Changing the side chains of a minibinder against an actinomycete peptidase inhibitor

The starting design was a helical minibinder of 68 residues, resting against loops and neighbouring strands of a family I36 peptidase inhibitor from Actinomycetes, or possibly one domain of it. All structures and binding effects described here were computed, so however plausible they seem, they remain unmeasured predictions.

Target sequence: MHRRTIKGIAVAALVTAASFSTATPASAGQCTLNACGVVINESRHAAFIGEWCGNPGKICSYKVLMPGEHSQKYFRDTDGFNLQCDGVVQWGYGGSTSNQRAHVDVKISDFNTVYIRYQGC

Starting binder sequence: QSIEQKYPMINKKEMVEKLSNVPEFVALSEKEQIKLFKEVLTENFGDYVEDKDLDKLAKEVIKELNAQ

The binder's M15, K18, F37 and V40 gathered around target F111, while its L19, V22 and F25 lay against target L33. On one side, binder M9, N11 and E14 met target W91, N112 and T113. On the other, binder N44 and F45 touched target S109. Each candidate was made from the best design so far and compared with it.

The first candidate, E4F/E14D, was predicted to weaken binding greatly. Binder E4 had only grazed target S96, whereas E14 had packed against target N112 and hydrogen-bonded to T113. The shorter aspartate may have fallen short of T113, but the variant could not be placed reliably on the target, and neither substitution could be blamed individually.

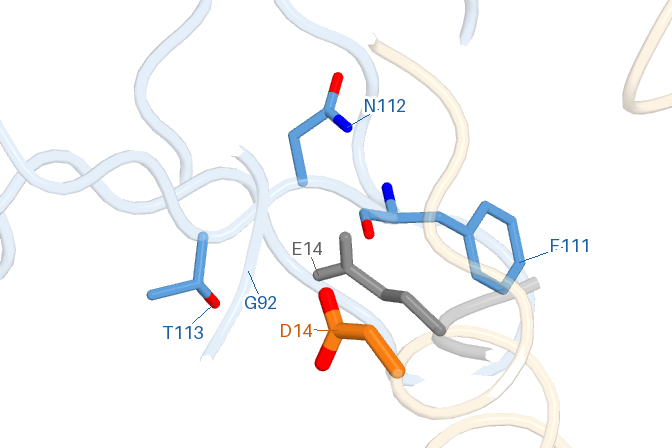
E14D near target F111, N112 and T113, with the old side chain in gray, the new one in orange and target residues in blue. Each close-up shows one of several predicted models, with close polar atoms joined by dashes; only those that persist from model to model count as bonds in the text.

Computed scoring placed M9I about level with the starting design, and it was not kept. Like methionine, isoleucine at this loop position leaned on target W91 and preserved a backbone hydrogen bond to target N112. Either hydrophobic side chain appeared to suit the tryptophan.

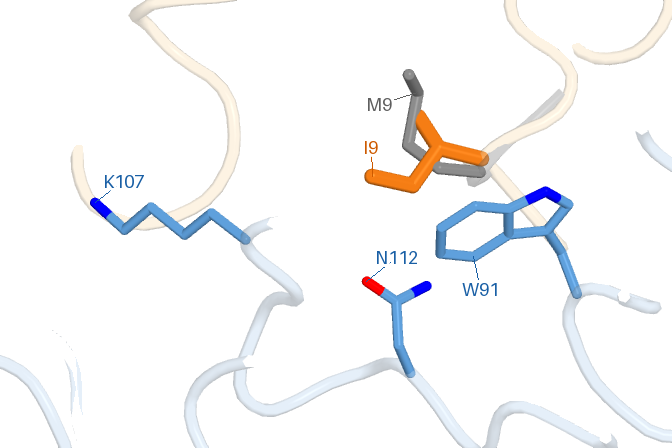
M9I beside target W91, K107 and N112.

With the starting design as the baseline, F37D lowered predicted affinity. The phenylalanine in the binder's third helix had packed against target F111, and aspartate made no lasting contact. New hydrogen bonds from binder K18 to the target backbone apparently could not compensate for trading an aromatic contact for a charge.

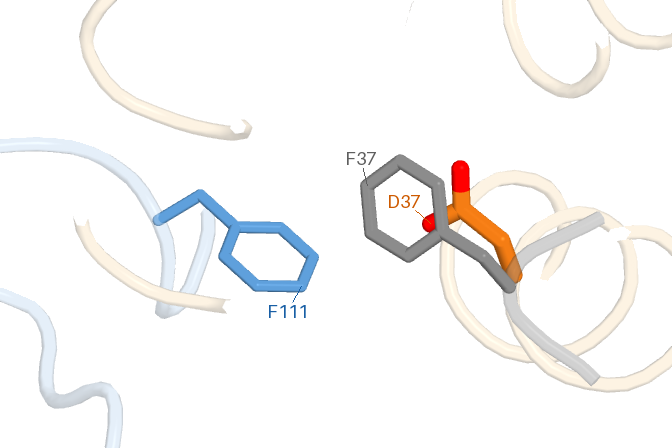
F37D with target F111.

The modelled interaction between the target and the N11H/L36I variant suffered. In the binder loop, histidine lay against target G92 and G95 but lacked the asparagine's hydrogen bond to the backbone of target W91. In the third helix, isoleucine only brushed target V11, on which leucine had packed. The lost hydrogen bond was a plausible cause, though the two changes were not separated.

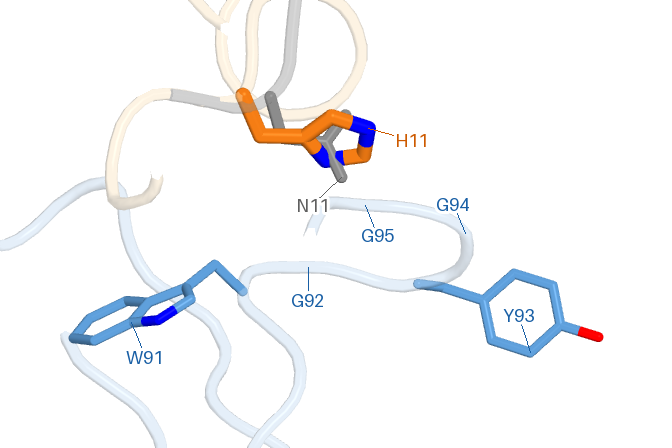
N11H near target W91, G92, Y93 and G95.

When Y48D was introduced, the complex was predicted to be tighter, and this became the best design so far. The tyrosine, in a loop after the binder's third helix, had scarcely reached target K107. Aspartate formed no persistent contact, not even a salt bridge to that lysine, so the contacts left the gain unexplained.

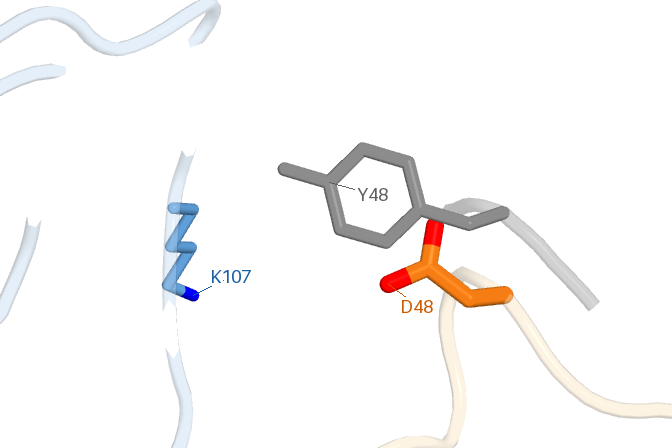
Y48D with target K107.

The prediction for N11L was much weaker binding. Like histidine before it, leucine settled against target G92 and G95 without hydrogen-bonding to the W91 backbone. The binder also shifted, and its K18 lost a hydrogen bond to target T113. Both replacements suggested that this loop needed the asparagine's small polar amide more than extra packing.

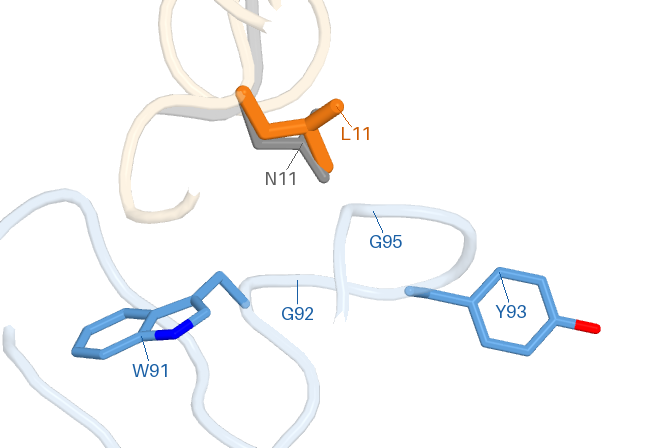
N11L near target W91, G92, Y93 and G95.

In the computed ranking, N44Q stood above the best design so far and was carried forward with Y48D. The asparagine in the third helix had touched target S109 and hydrogen-bonded to the backbone of target D110. Glutamine kept both contacts, packed against D110 and added a hydrogen bond to target T32. Its extra methylene probably let the amide bridge the two target loops.

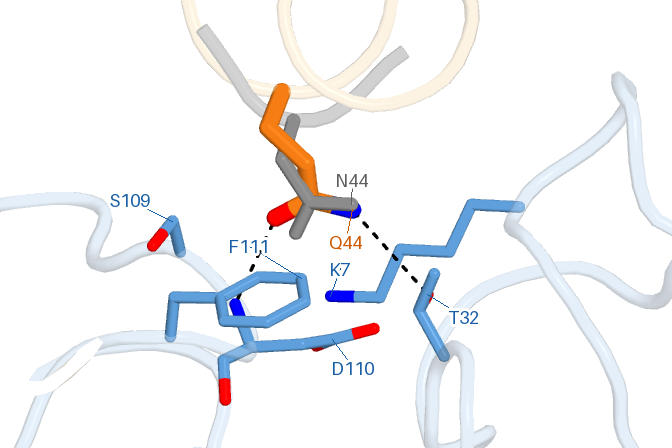
N44Q among target T32, S109, D110 and F111.

Against that new baseline, P8N/V40N sharply lowered the expected affinity. Binder N8 gained a hydrogen bond to target S98, which proline had hardly touched. Binder N40 lay against target T32 and L33 but gave up the valine's contact with F111. The binder moved, and its L19 also left F111. A polar group in this hydrophobic cluster may have been costly, but so might the loss of a loop-stiffening proline.

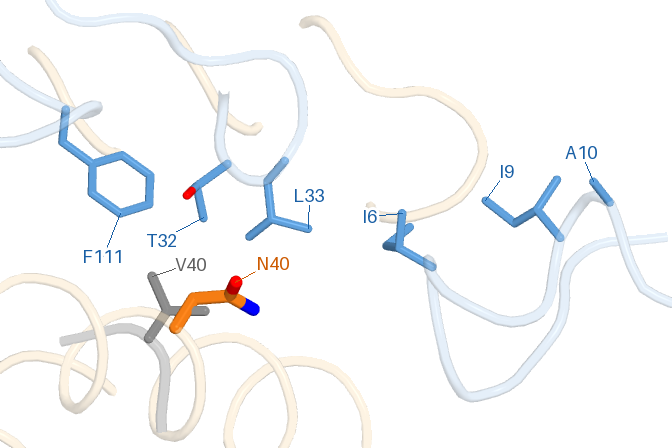
V40N near target T32, L33 and F111.

The predicted interaction was essentially unaffected by E24L, which was set aside. The binder's placement changed, but neither glutamate nor leucine in its second helix held a steady contact with the target, so the added hydrophobic surface seemed to have no partner.

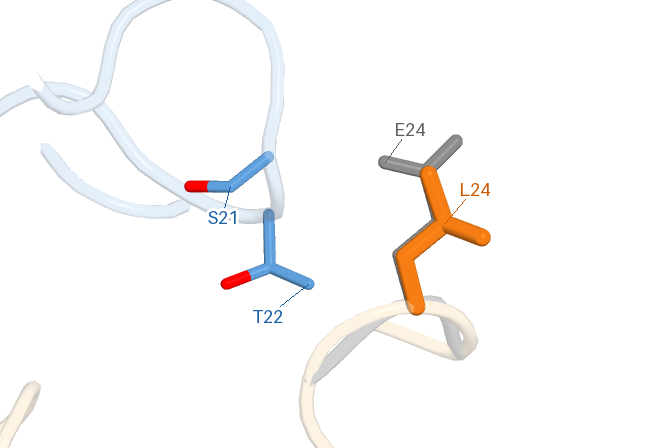
E24L near target S21 and T22, with the old binder laid onto the new pose.

With E14I introduced, the modelled complex was far weaker. The glutamate in the binder's first helix had packed against target N112 and T113 and hydrogen-bonded to both the backbone and the side chain of T113. Isoleucine could make neither bond and merely skimmed the surface. This single substitution pointed to the glutamate as a polar anchor.

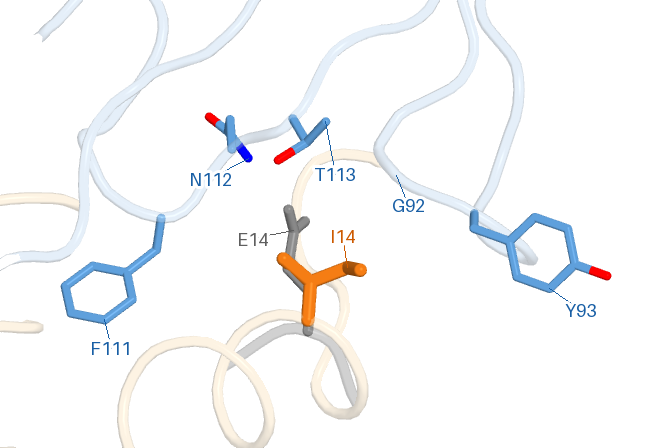
E14I near target Y93, F111, N112 and T113.

M9I/D48R was predicted to strengthen binding and became the best design so far, retaining N44Q. Binder I9 reproduced the methionine's contacts with target W91 and N112. Where aspartate had made no steady contact, R48 packed against target K107 and hydrogen-bonded to its backbone, despite the closeness of two positive charges. The binder shifted, and its D47 formed a salt bridge with K107. Since M9I alone had been neutral earlier, arginine was the likelier source of the gain, although it was not tried alone.

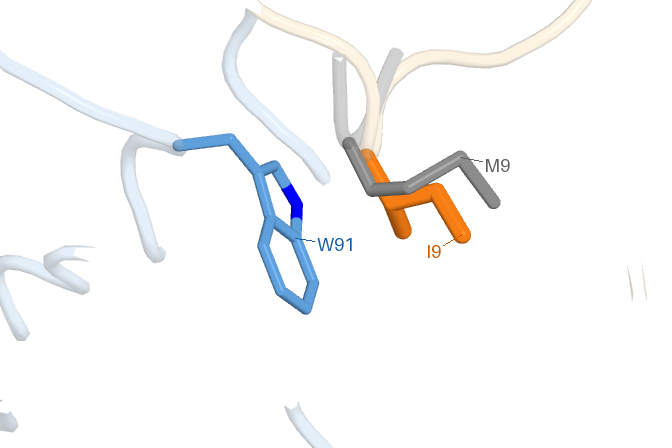
M9I with target W91.

Computed scoring put K18R/D47P far below the best design so far. In the first helix, arginine kept the lysine's contact with target A35 and its hydrogen bond to T113, but no longer packed on F111. In the loop, proline removed the salt bridge to target K107. Either loss, or the constraint proline puts on a backbone, could have contributed.

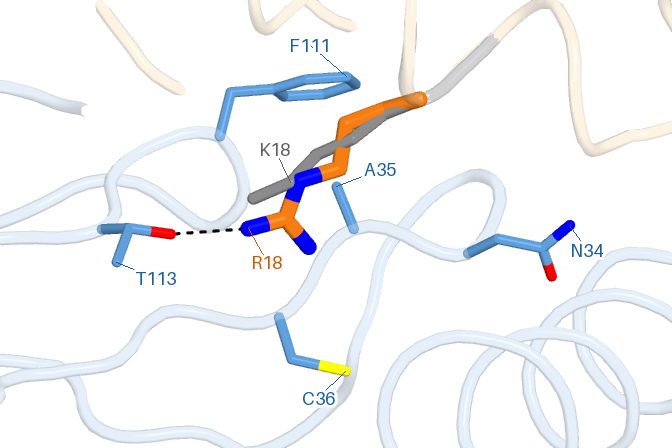
K18R near target A35, F111 and T113, with the old binder laid onto the new pose.

Relative to the same baseline, L36D left predicted affinity about unchanged and was not adopted. By now this leucine in the binder's third helix had no stable target contact, and aspartate only grazed target I6. The charge that had been costly at neighbouring position 37 was tolerated here, probably because it displaced no packing on the target.

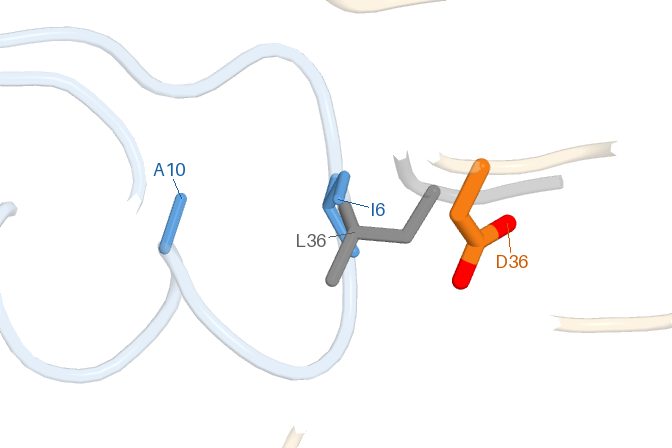
L36D near target I6 and A10.

The modelled interaction suffered badly with L19F. The leucine in the first helix had packed against target F111, and phenylalanine touched both F111 and L33, while binder K18 and Q44 gained contacts too. These additions did not explain the decline, though the larger ring may have crowded the cluster.

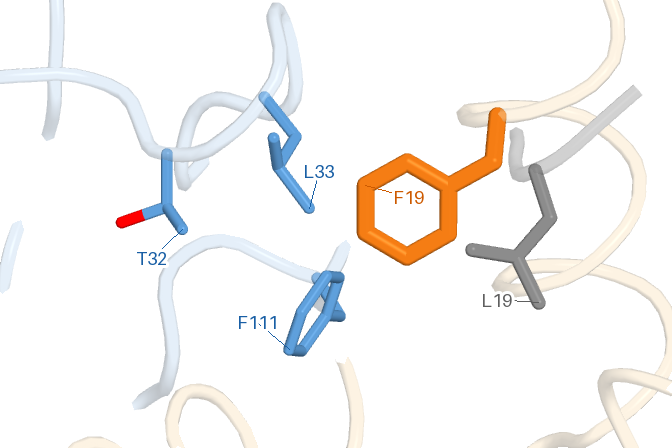
L19F beside target T32, L33 and F111.

When L19M/F37I was introduced, the complex was expected to be much weaker. Methionine kept the leucine's contact with target F111, but isoleucine lost that of the phenylalanine and only brushed target L33. Binder F25 also came away from L33. The result was consistent with a need for the ring at position 37, as F37D had suggested, although the methionine may have contributed.

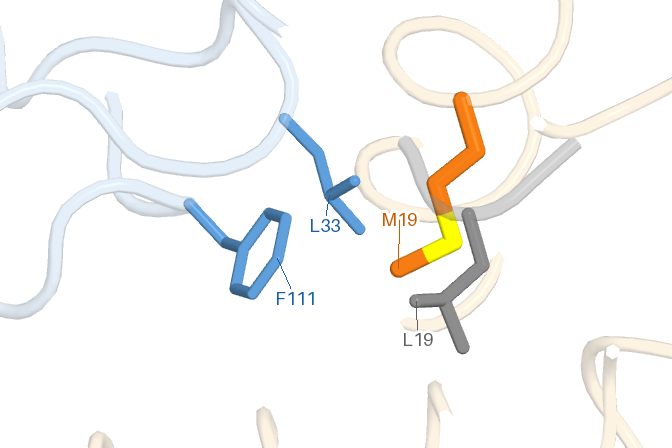
L19M with target L33 and F111.

The prediction for Q44H was a large loss of binding. Histidine still hydrogen-bonded to target T32 and D110, but lacked the glutamine's bond to the D110 backbone. Further along the binder, D47 lost its salt bridge to target K107, and R48 stopped packing on that lysine. The rigid ring perhaps could not satisfy this site while holding the following loop in place.

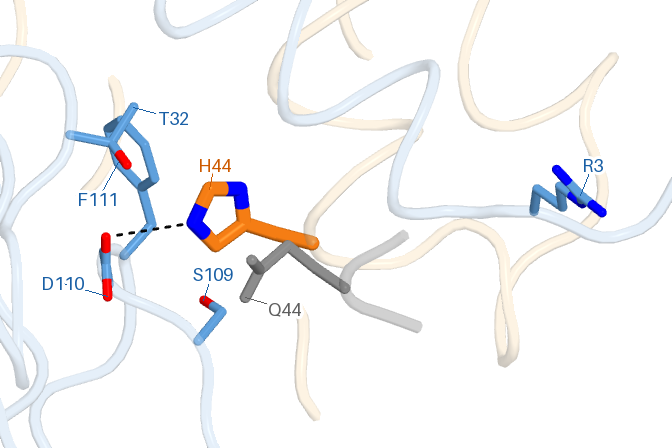
Q44H among target T32, S109, D110 and F111.

E43T was computed to rank about level with the best design so far, and was not kept. Neither glutamate nor threonine at this position in the third helix engaged the target consistently, which probably explained the indifference.

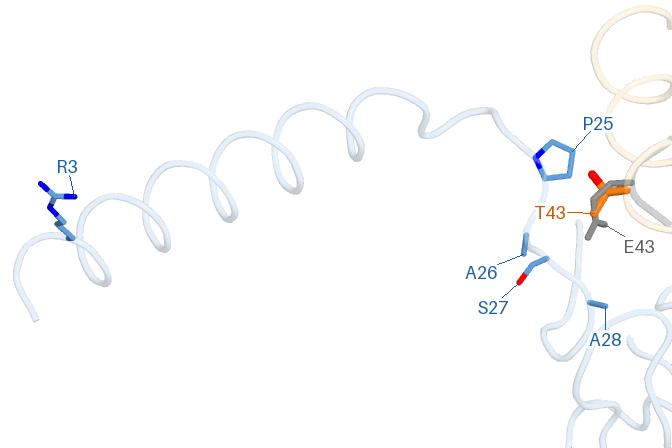
E43T near target R3, P25, A26 and S27.

The best design overall carried M9I, N44Q and Y48R, the last reached by way of aspartate. It ranked far above the start in predicted binding, and its interface was modelled with confidence.

Final binder sequence: QSIEQKYPIINKKEMVEKLSNVPEFVALSEKEQIKLFKEVLTEQFGDRVEDKDLDKLAKEVIKELNAQ

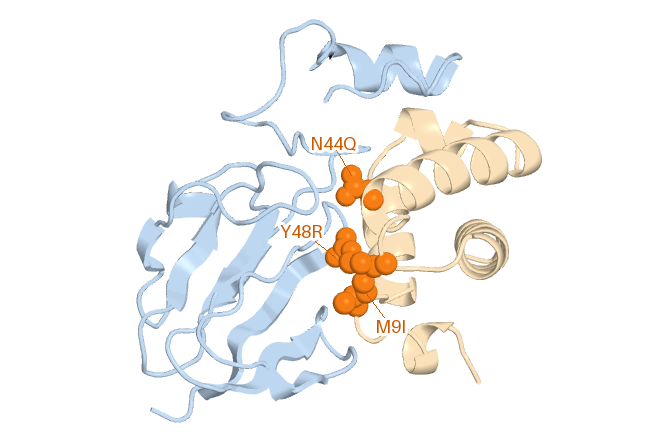
The whole final complex, with the target in pale blue, the binder in pale orange and the side chains that differ from the start as orange spheres.

The predictions favored a closely fitted hydrophobic centre over target F111 and L33, formed by binder M15, L19, V22, F25, F37 and V40 together with K18. Leucine was preferred at position 19 and phenylalanine at 37, while M15, V22 and F25 were never varied. On one flank, the models favored methionine or isoleucine at binder position 9 against target W91, asparagine at 11 for the W91 backbone and glutamate at 14 for T113. On the other, they favored glutamine at 44 to span target T32 and D110, with aspartate at 47 and arginine at 48 around target K107.

The predictions argued against adding charge or bulk to the centre, replacing the polar anchors with hydrophobic side chains, or putting histidine at position 44. The changes tried singly at binder positions 24, 36 and 43 mattered little. Extra contacts were no guarantee of better predicted binding: the models favored hydrogen bonds added at the edges while the central packing stayed intact.